Nanobody variants against a Microbulbifer TonB family protein

The target is a TonB family protein from Microbulbifer, possibly a single domain of it. Its site spans beta strands, a helix and nearby loops, and mixes nonpolar patches with charged side chains.

Target sequence: MKIKHFALALPLLAAAISVDAMPRLNGVKQQNVSQKYETDLTRHTLKNISYPRRAQEKGWEGEVLLKISINKKGEVQEIQVVKESNYSSLNREALRSVERANPYPAIPDELGTDTYFFTVPINFKMSG

Starting nanobody (VHH) sequence: QVQLVESGGALVQPGGSLRLSCAASGFSVSLFTMRWYRQAPGKEREWVAGISVLRSKTSYEDSVEGRFTISRDDARNTVYLQMNSLKPEDTAVYYCTKRVFNEASNRWEDYWGQGTQVTVSS

Structure prediction before any mutation:
């Protein structure tokens, strides 16, 4: 007699409460949108990378890390080489890839920001 | 150590020309956005011109566009501001800056030089 079963488990319009938690649901959706957007931004940048011919001939390798900011329309506003490789040609190519990629996909409205910052690691690595 | 040293400020007559230099050390000017700002007596610092790492794209405040030209020489690690058709309202201390992203504050900030005085008067 003392055990309540289903009736308490049935603030199932707790499911409607799930709808009332739309800000949290929206927050989770924003995180998913942000992760997908950053993947898109990185892919967009990497499509424009080429291995500098002289660096490839000399076997030069390295990592370049770029910090980039874009406006609502996806236009690059600021860029910094946060980590440079040992070779100026690789650093220069990393920057040219951003130049060729500009403009980026526009910031999704769901993110609620007029400026977006992202970091792109670019690895110049010889295969084989 | 990062350092920016401006030079070339002088007294010039209206309509004259002047070239400012910003010698950088401790970093390569080719890897950072560089800017010029100015501060007239009793006024706040205002942005004048910028040169981006992307194709050295340049940008200017409306009142100086067409008269001022920002450029850089990577071999000398130096940024320039060529100022033509100078007017009395161009009188100010001119500062060169290096744009840096501050991870702690999540903001783009300026690292400032010491400034050089430009005076335009008859």

All structures here come from a model, and all outcomes are computed from them rather than measured. Residues are numbered sequentially along each chain, not by an antibody scheme.

At the start, the binder's CDR1 loop rests Leu31 on target Val81 and Glu84, and its CDR2 loop puts Val53 against target Ile79 and Leu95. Its CDR3 loop lays Phe101 and Trp108 across the strands. Each candidate is compared with the parent sequence, the best design up to that point.

1. What does L54Y do in the binder's CDR2? Computed binding stays about the same, so the parent sequence is kept. Like leucine, the tyrosine lies against target Val76 and Ile79, but it trades contact with target Glu99 for a hydrogen bond to target Asn102. The binder shifts, gaining some CDR1 packing while losing its salt bridges to target Glu78, and these changes may offset each other.

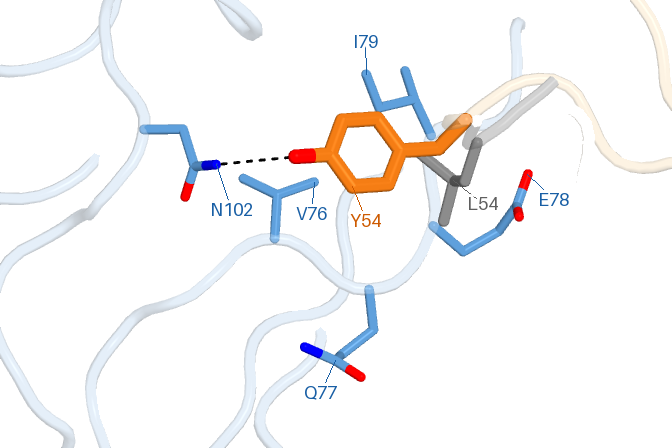
L54Y near target Val76, Ile79 and Asn102, with the old binder laid onto the new pose, the old side chain gray, the new one orange and target residues blue. These views use one predicted model apiece and draw its polar contacts as dashes; the description keeps to bonds found in a majority of the models.

2. How does R55K, also in CDR2, compare? It is level by the score and is not carried forward. Binder Arg55 only grazes target Glu99, whereas lysine settles against it and forms a salt bridge. The charges are complementary, yet the added bridge brings no predicted advantage.

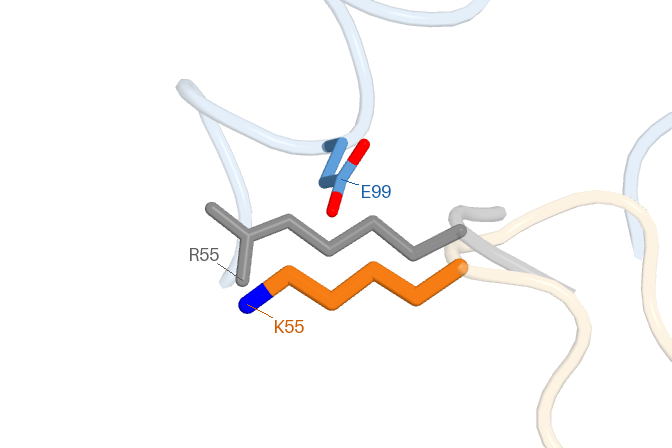
R55K beside target Glu99.

3. What follows from R35Y in CDR1? The candidate is a poorer predicted binder, and Arg35 stays. That arginine forms a salt bridge with target Glu78, which a neutral tyrosine cannot do. The lost charge may matter, but the model cannot place this candidate reliably, so its contacts are unknown.

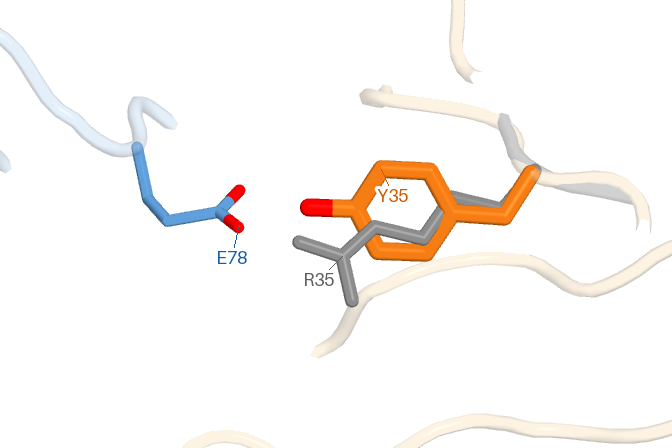
R35Y near target Glu78, with the variant laid onto the earlier design's pose.

4. How does L31F+N106R, in CDR1 and CDR3, fare? Computed binding goes up sharply, and this becomes the parent sequence. Binder Phe31 keeps leucine's contacts with target Val81 and Glu84, reaches target Asn91 and adds a backbone-to-backbone hydrogen bond with Val81. Binder residue 106 only brushes target Phe117 before and after, while binder Arg99 loses its salt bridge to target Glu78. The contacts point toward the new ring, although this pair alone cannot assign credit.

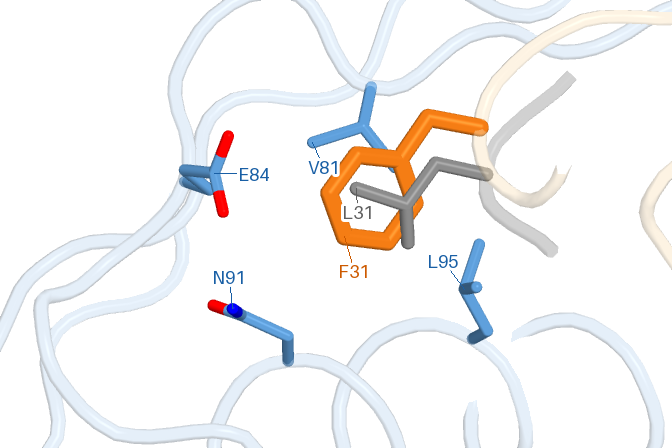
L31F among target Val81, Glu84, Asn91 and Leu95.

5. What happens with F31I alone? It is far inferior by the score, so Phe31 remains. Isoleucine touches target Val81, Glu84 and Leu95, but the backbone hydrogen bond and the contact with target Asn91 disappear. Binder Arg99 regains its salt bridge without making up the difference. Being nonpolar seems insufficient here; a flat ring may seat the loop so that the backbones can pair.

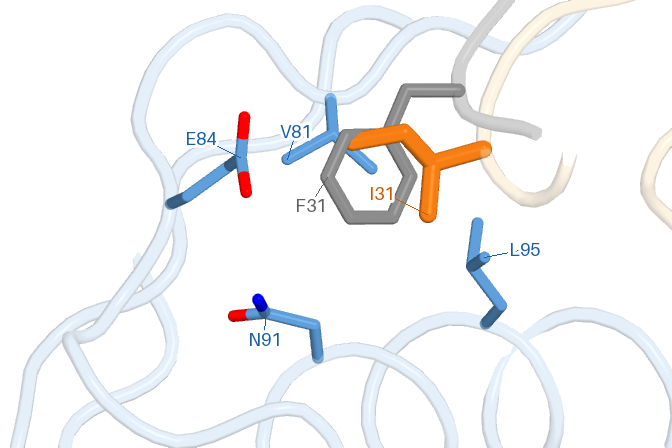
F31I with target Val81, Glu84, Asn91 and Leu95.

6. What is the effect of T33I+W108H, in CDR1 and CDR3? The pair is predicted to diminish binding greatly and is dropped. In the parent sequence, Thr33 hydrogen-bonds to target Glu78, while Trp108 covers target Lys67, Ser69, Glu78, Ile79 and Gln80 and hydrogen-bonds to Ser69. Isoleucine has no hydroxyl and histidine offers a smaller surface. Either could be responsible, and there is no dependable structure to inspect.

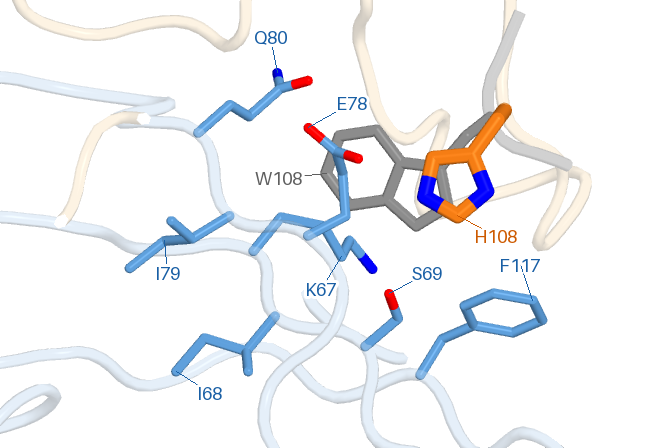
W108H near target Lys67, Ser69, Glu78 and Gln80, with the variant laid onto the earlier design's pose.

7. Where does F101Y+W108Y, both in CDR3, stand? This candidate is less likely to bind, by the model, and is set aside. Binder Tyr101 preserves the packing on target Lys67 and Phe117 and the backbone hydrogen bond to target Gln80. Binder Tyr108 touches target Phe117 but gives up target Lys67, Ile79 and the hydrogen bond to Ser69. The smaller ring at 108 is a plausible cause, though binder Arg55 also loses a salt bridge to target Glu99.

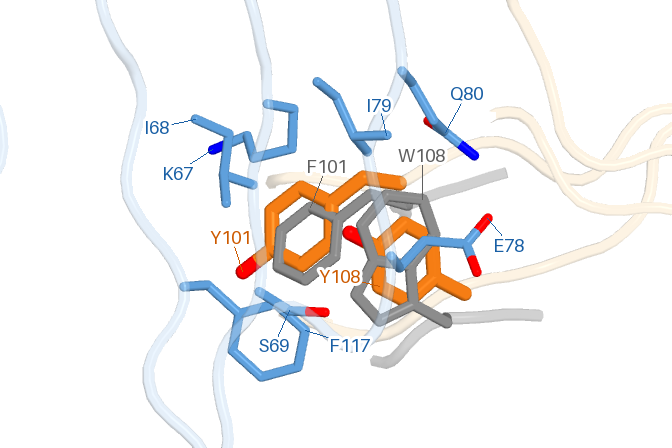
F101Y+W108Y with target Lys67, Ser69, Glu78, Gln80 and Phe117.

8. What comes of R99F+E103K in CDR3? Computed binding goes down, and neither replacement is kept. Binder Phe99 rests on target Glu78, which the arginine only skims. Binder Glu103 has a salt bridge to target Lys67, but lysine in its place finds no lasting partner, and the pose shifts. Putting a positive charge near another could explain the decline, although its effect is not isolated.

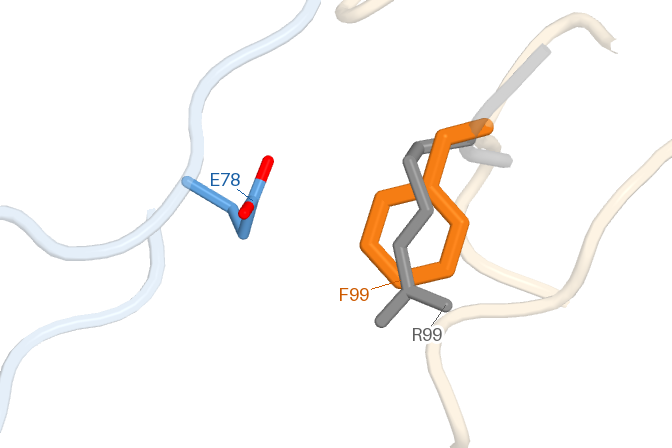
R99F beside target Glu78.

9. How does S105A in CDR3 turn out? It is superior by the score and joins the parent sequence. Neither serine nor alanine holds a steady contact with the target, and binder Arg55 loses its salt bridge to target Glu99. The contacts do not explain this gain.

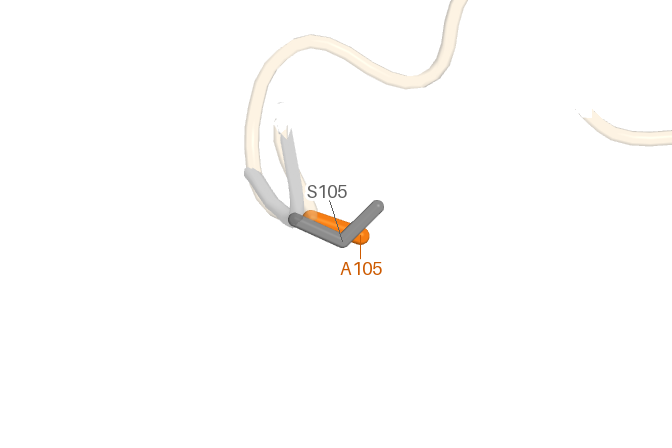
S105A, with no target residue close enough to be drawn.

10. What does F31Q+F32W do in CDR1? It makes a much poorer predicted binder, so both phenylalanines stay. In the parent sequence, Phe31 lies against target Val81, Glu84, Asn91 and Leu95, and Phe32 against target Gln80. Flexible, polar glutamine may fail to stand in for the ring, or tryptophan may crowd its position. The modelled placement is too uncertain to tell.

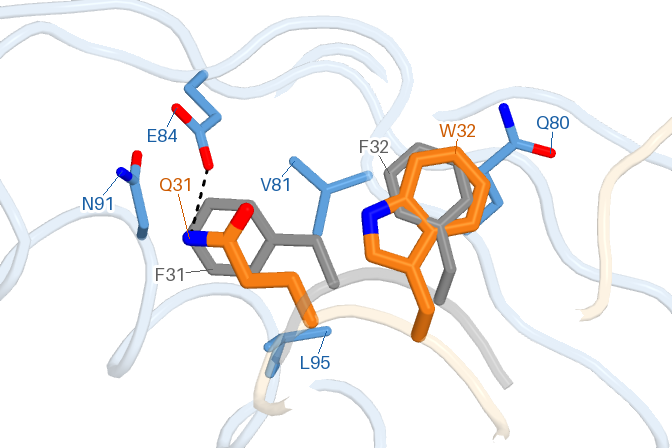
F31Q+F32W with target Gln80, Val81, Glu84, Asn91 and Leu95.

11. How does R55G+V100F, in CDR2 and CDR3, compare? It is inferior by the score and is not retained. Binder Arg55 leans on target Glu99 and makes a backbone hydrogen bond to it, whereas glycine does neither. Binder Ser56 picks up a hydrogen bond to that glutamate, and binder Leu54 moves from target Ile79 and Glu99 to Arg92. Binder residue 100 stays at the fringe of target Gln80. A rearranged CDR2 may be the cost, but V100F could contribute.

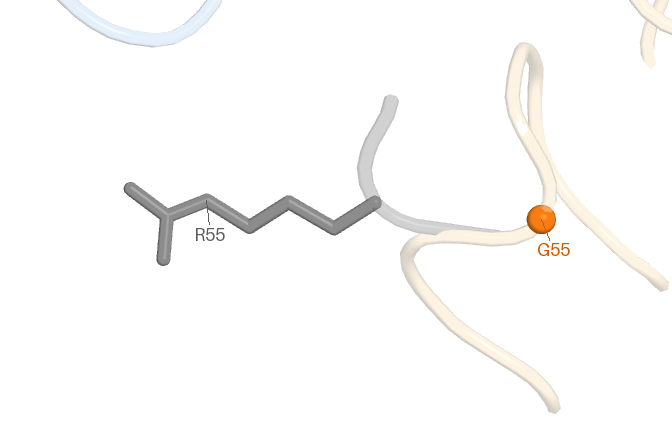
R55G, with the old binder laid onto the new pose and no target residue close enough to be drawn.

12. What about S56D+V100F, in the same loops? These replacements are predicted to diminish binding, leaving the parent sequence unchanged. Neither position engages the target much, before or after. Elsewhere, binder Thr33 lets go of target Glu78 and binder Phe31 of target Leu95, while binder Arg35 and Arg99 gain salt bridges to Glu78. V100F, shared with the previous candidate, is a suspect but is never tested alone.

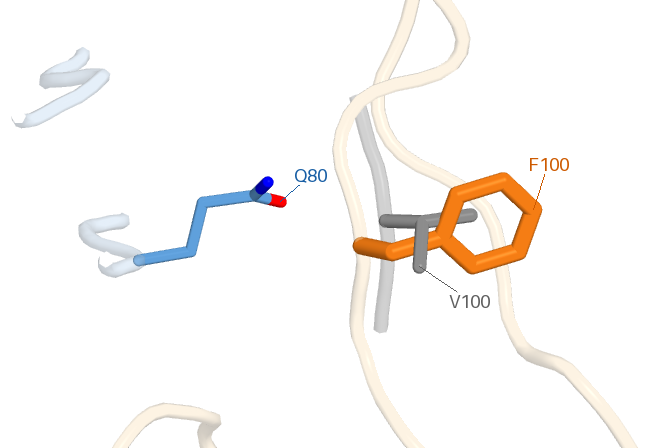
V100F near target Gln80.

13. What results from F31Y+R99Y, in CDR1 and CDR3? The candidate is more likely to bind, by the model, and becomes the parent sequence. Binder Tyr31 keeps phenylalanine's contacts and adds a hydrogen bond to target Asn91. Binder Tyr99 lies against target Glu78, which the arginine hardly reaches, while binder Thr33 stops packing there. Either the added hydrogen bond or the new ring contact could account for the gain.

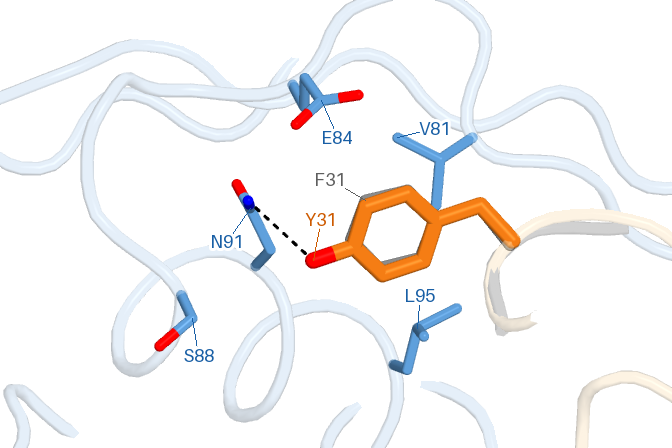
F31Y among target Val81, Glu84, Ser88, Asn91 and Leu95.

14. How does W108Q in CDR3 fare? Computed binding goes down steeply, and Trp108 is retained. The tryptophan spans the target's strands, including Lys67, Ser69, Ile79 and Phe117, whereas glutamine makes no stable contact. The pose shifts, and binder Phe101 loses its hold on target Lys67 and Gln80. This suggests that the broad indole ring anchors its neighbours in the loop as well as itself.

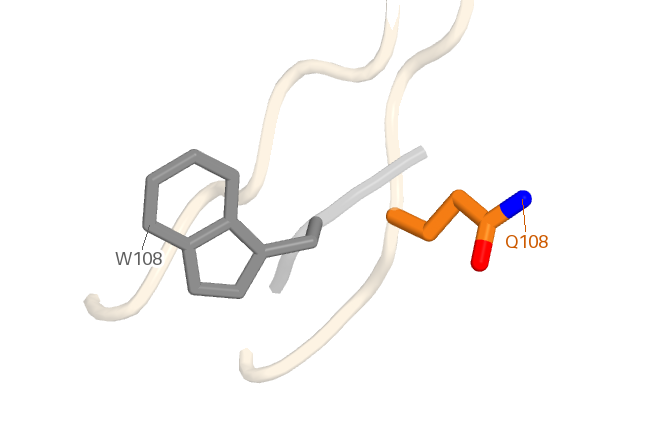
W108Q, with the old binder laid onto the new pose and no target residue near enough to show.

15. Where does Y31W+Y99L stand? It is a poorer predicted binder, so both tyrosines remain. Binder Trp31 keeps the backbone pairing and packing and extends to target Arg92, but hydrogen-bonds to target Glu84 instead of Asn91. Binder Leu99 still touches target Glu78. The changed hydrogen bond or the missing ring at 99 may outweigh the wider reach.

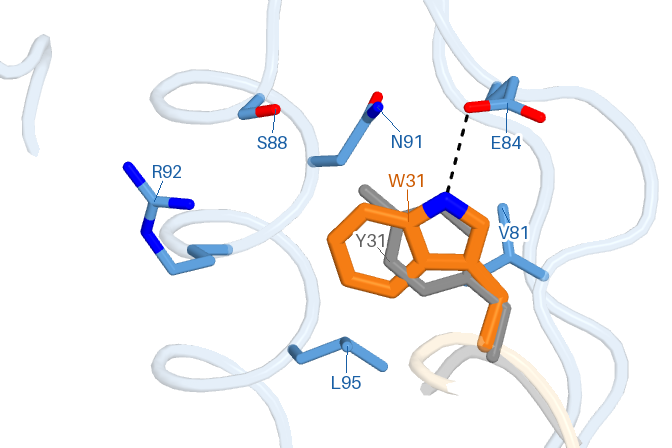
Y31W with target Val81, Glu84, Asn91, Arg92 and Leu95.

16. What is the effect of Y31Q+W108R? The model finds it far less likely to bind, and it is discarded. The pair removes the ring that sits by target Val81 and Asn91 and the ring that covers the strands. Arginine might also be repelled by target Lys67, but no trustworthy arrangement emerges to support that idea.

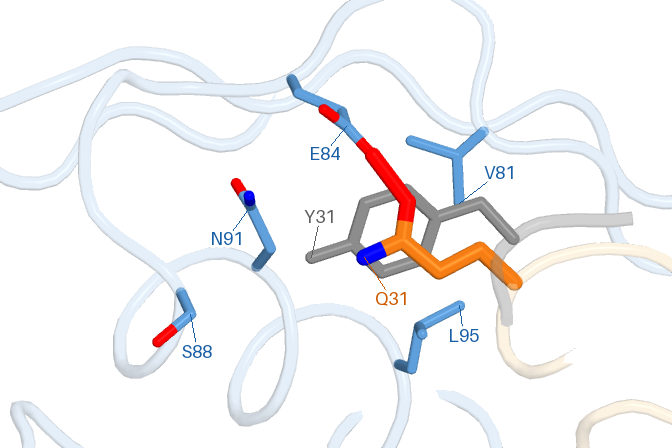
Y31Q with target Val81, Glu84, Ser88, Asn91 and Leu95.

17. What happens with E103L in CDR3? It is predicted to diminish binding by a large margin, so Glu103 stays. The glutamate forms a salt bridge with target Lys67, while uncharged leucine makes no persistent contact. With no other replacement involved, the lost charge pair is the likely cause.

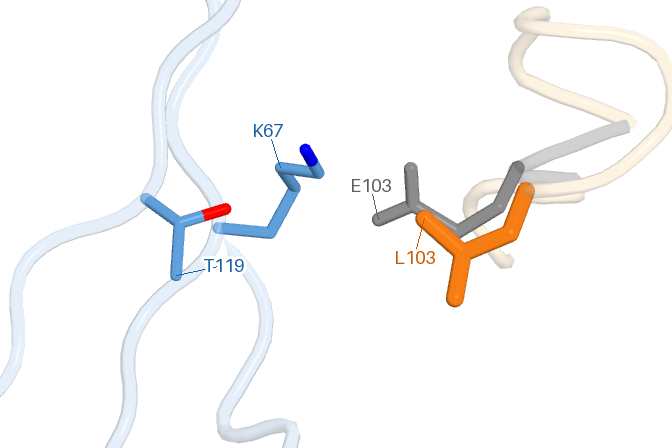
E103L near target Lys67 and Thr119.

The best design overall is candidate 13, which carries L31Y+R99Y+S105A+N106R relative to the start. It is far superior to the starting design by the score, and its interface is predicted with confidence.

Final sequence: QVQLVESGGALVQPGGSLRLSCAASGFSVSYFTMRWYRQAPGKEREWVAGISVLRSKTSYEDSVEGRFTISRDDARNTVYLQMNSLKPEDTAVYYCTKYVFNEAARRWEDYWGQGTQVTVSS

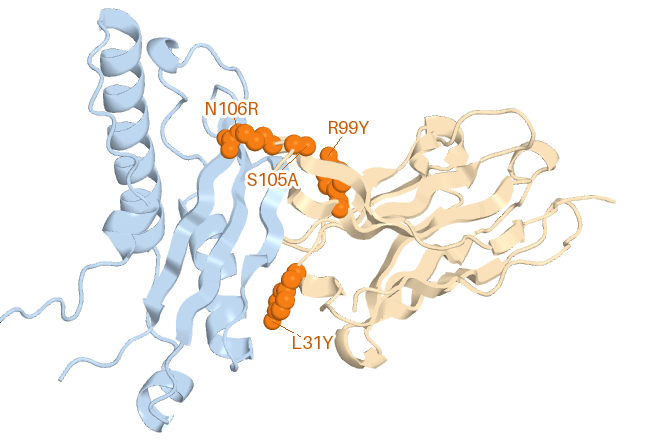
The whole final complex, with the target pale blue, the binder pale orange and the side chains that differ from the start as orange spheres.

For this target, the predictions favor an interface carried by binder positions 31, 108 and 103. Position 31 suits an aromatic ring against target Val81, Glu84, Asn91 and Leu95, with its backbone paired to Val81; the best design uses tyrosine, which also hydrogen-bonds to Asn91. Position 108 suits tryptophan, spread over the strands and hydrogen-bonded to target Ser69. Position 103 suits a negatively charged glutamate opposite target Lys67.

Around these, the favored binder keeps Val53 and Leu54 on the nonpolar patch at target Ile79 and Leu95, Phe32 and Phe101 by target Gln80, and Thr33 and Tyr99 at target Glu78. Binder Arg35 is preferred to tyrosine, and binder Ala105 to serine, the latter for no visible reason.

The predictions argue against isoleucine at binder position 31, glutamine at 108 and removal of the charge at 103. Glutamine at 31, histidine, tyrosine or arginine at 108, and phenylalanine at 100 also look unfavorable, though only paired replacements test them. Extra salt bridges to target Glu78 or Glu99 are no dependable route to higher computed binding.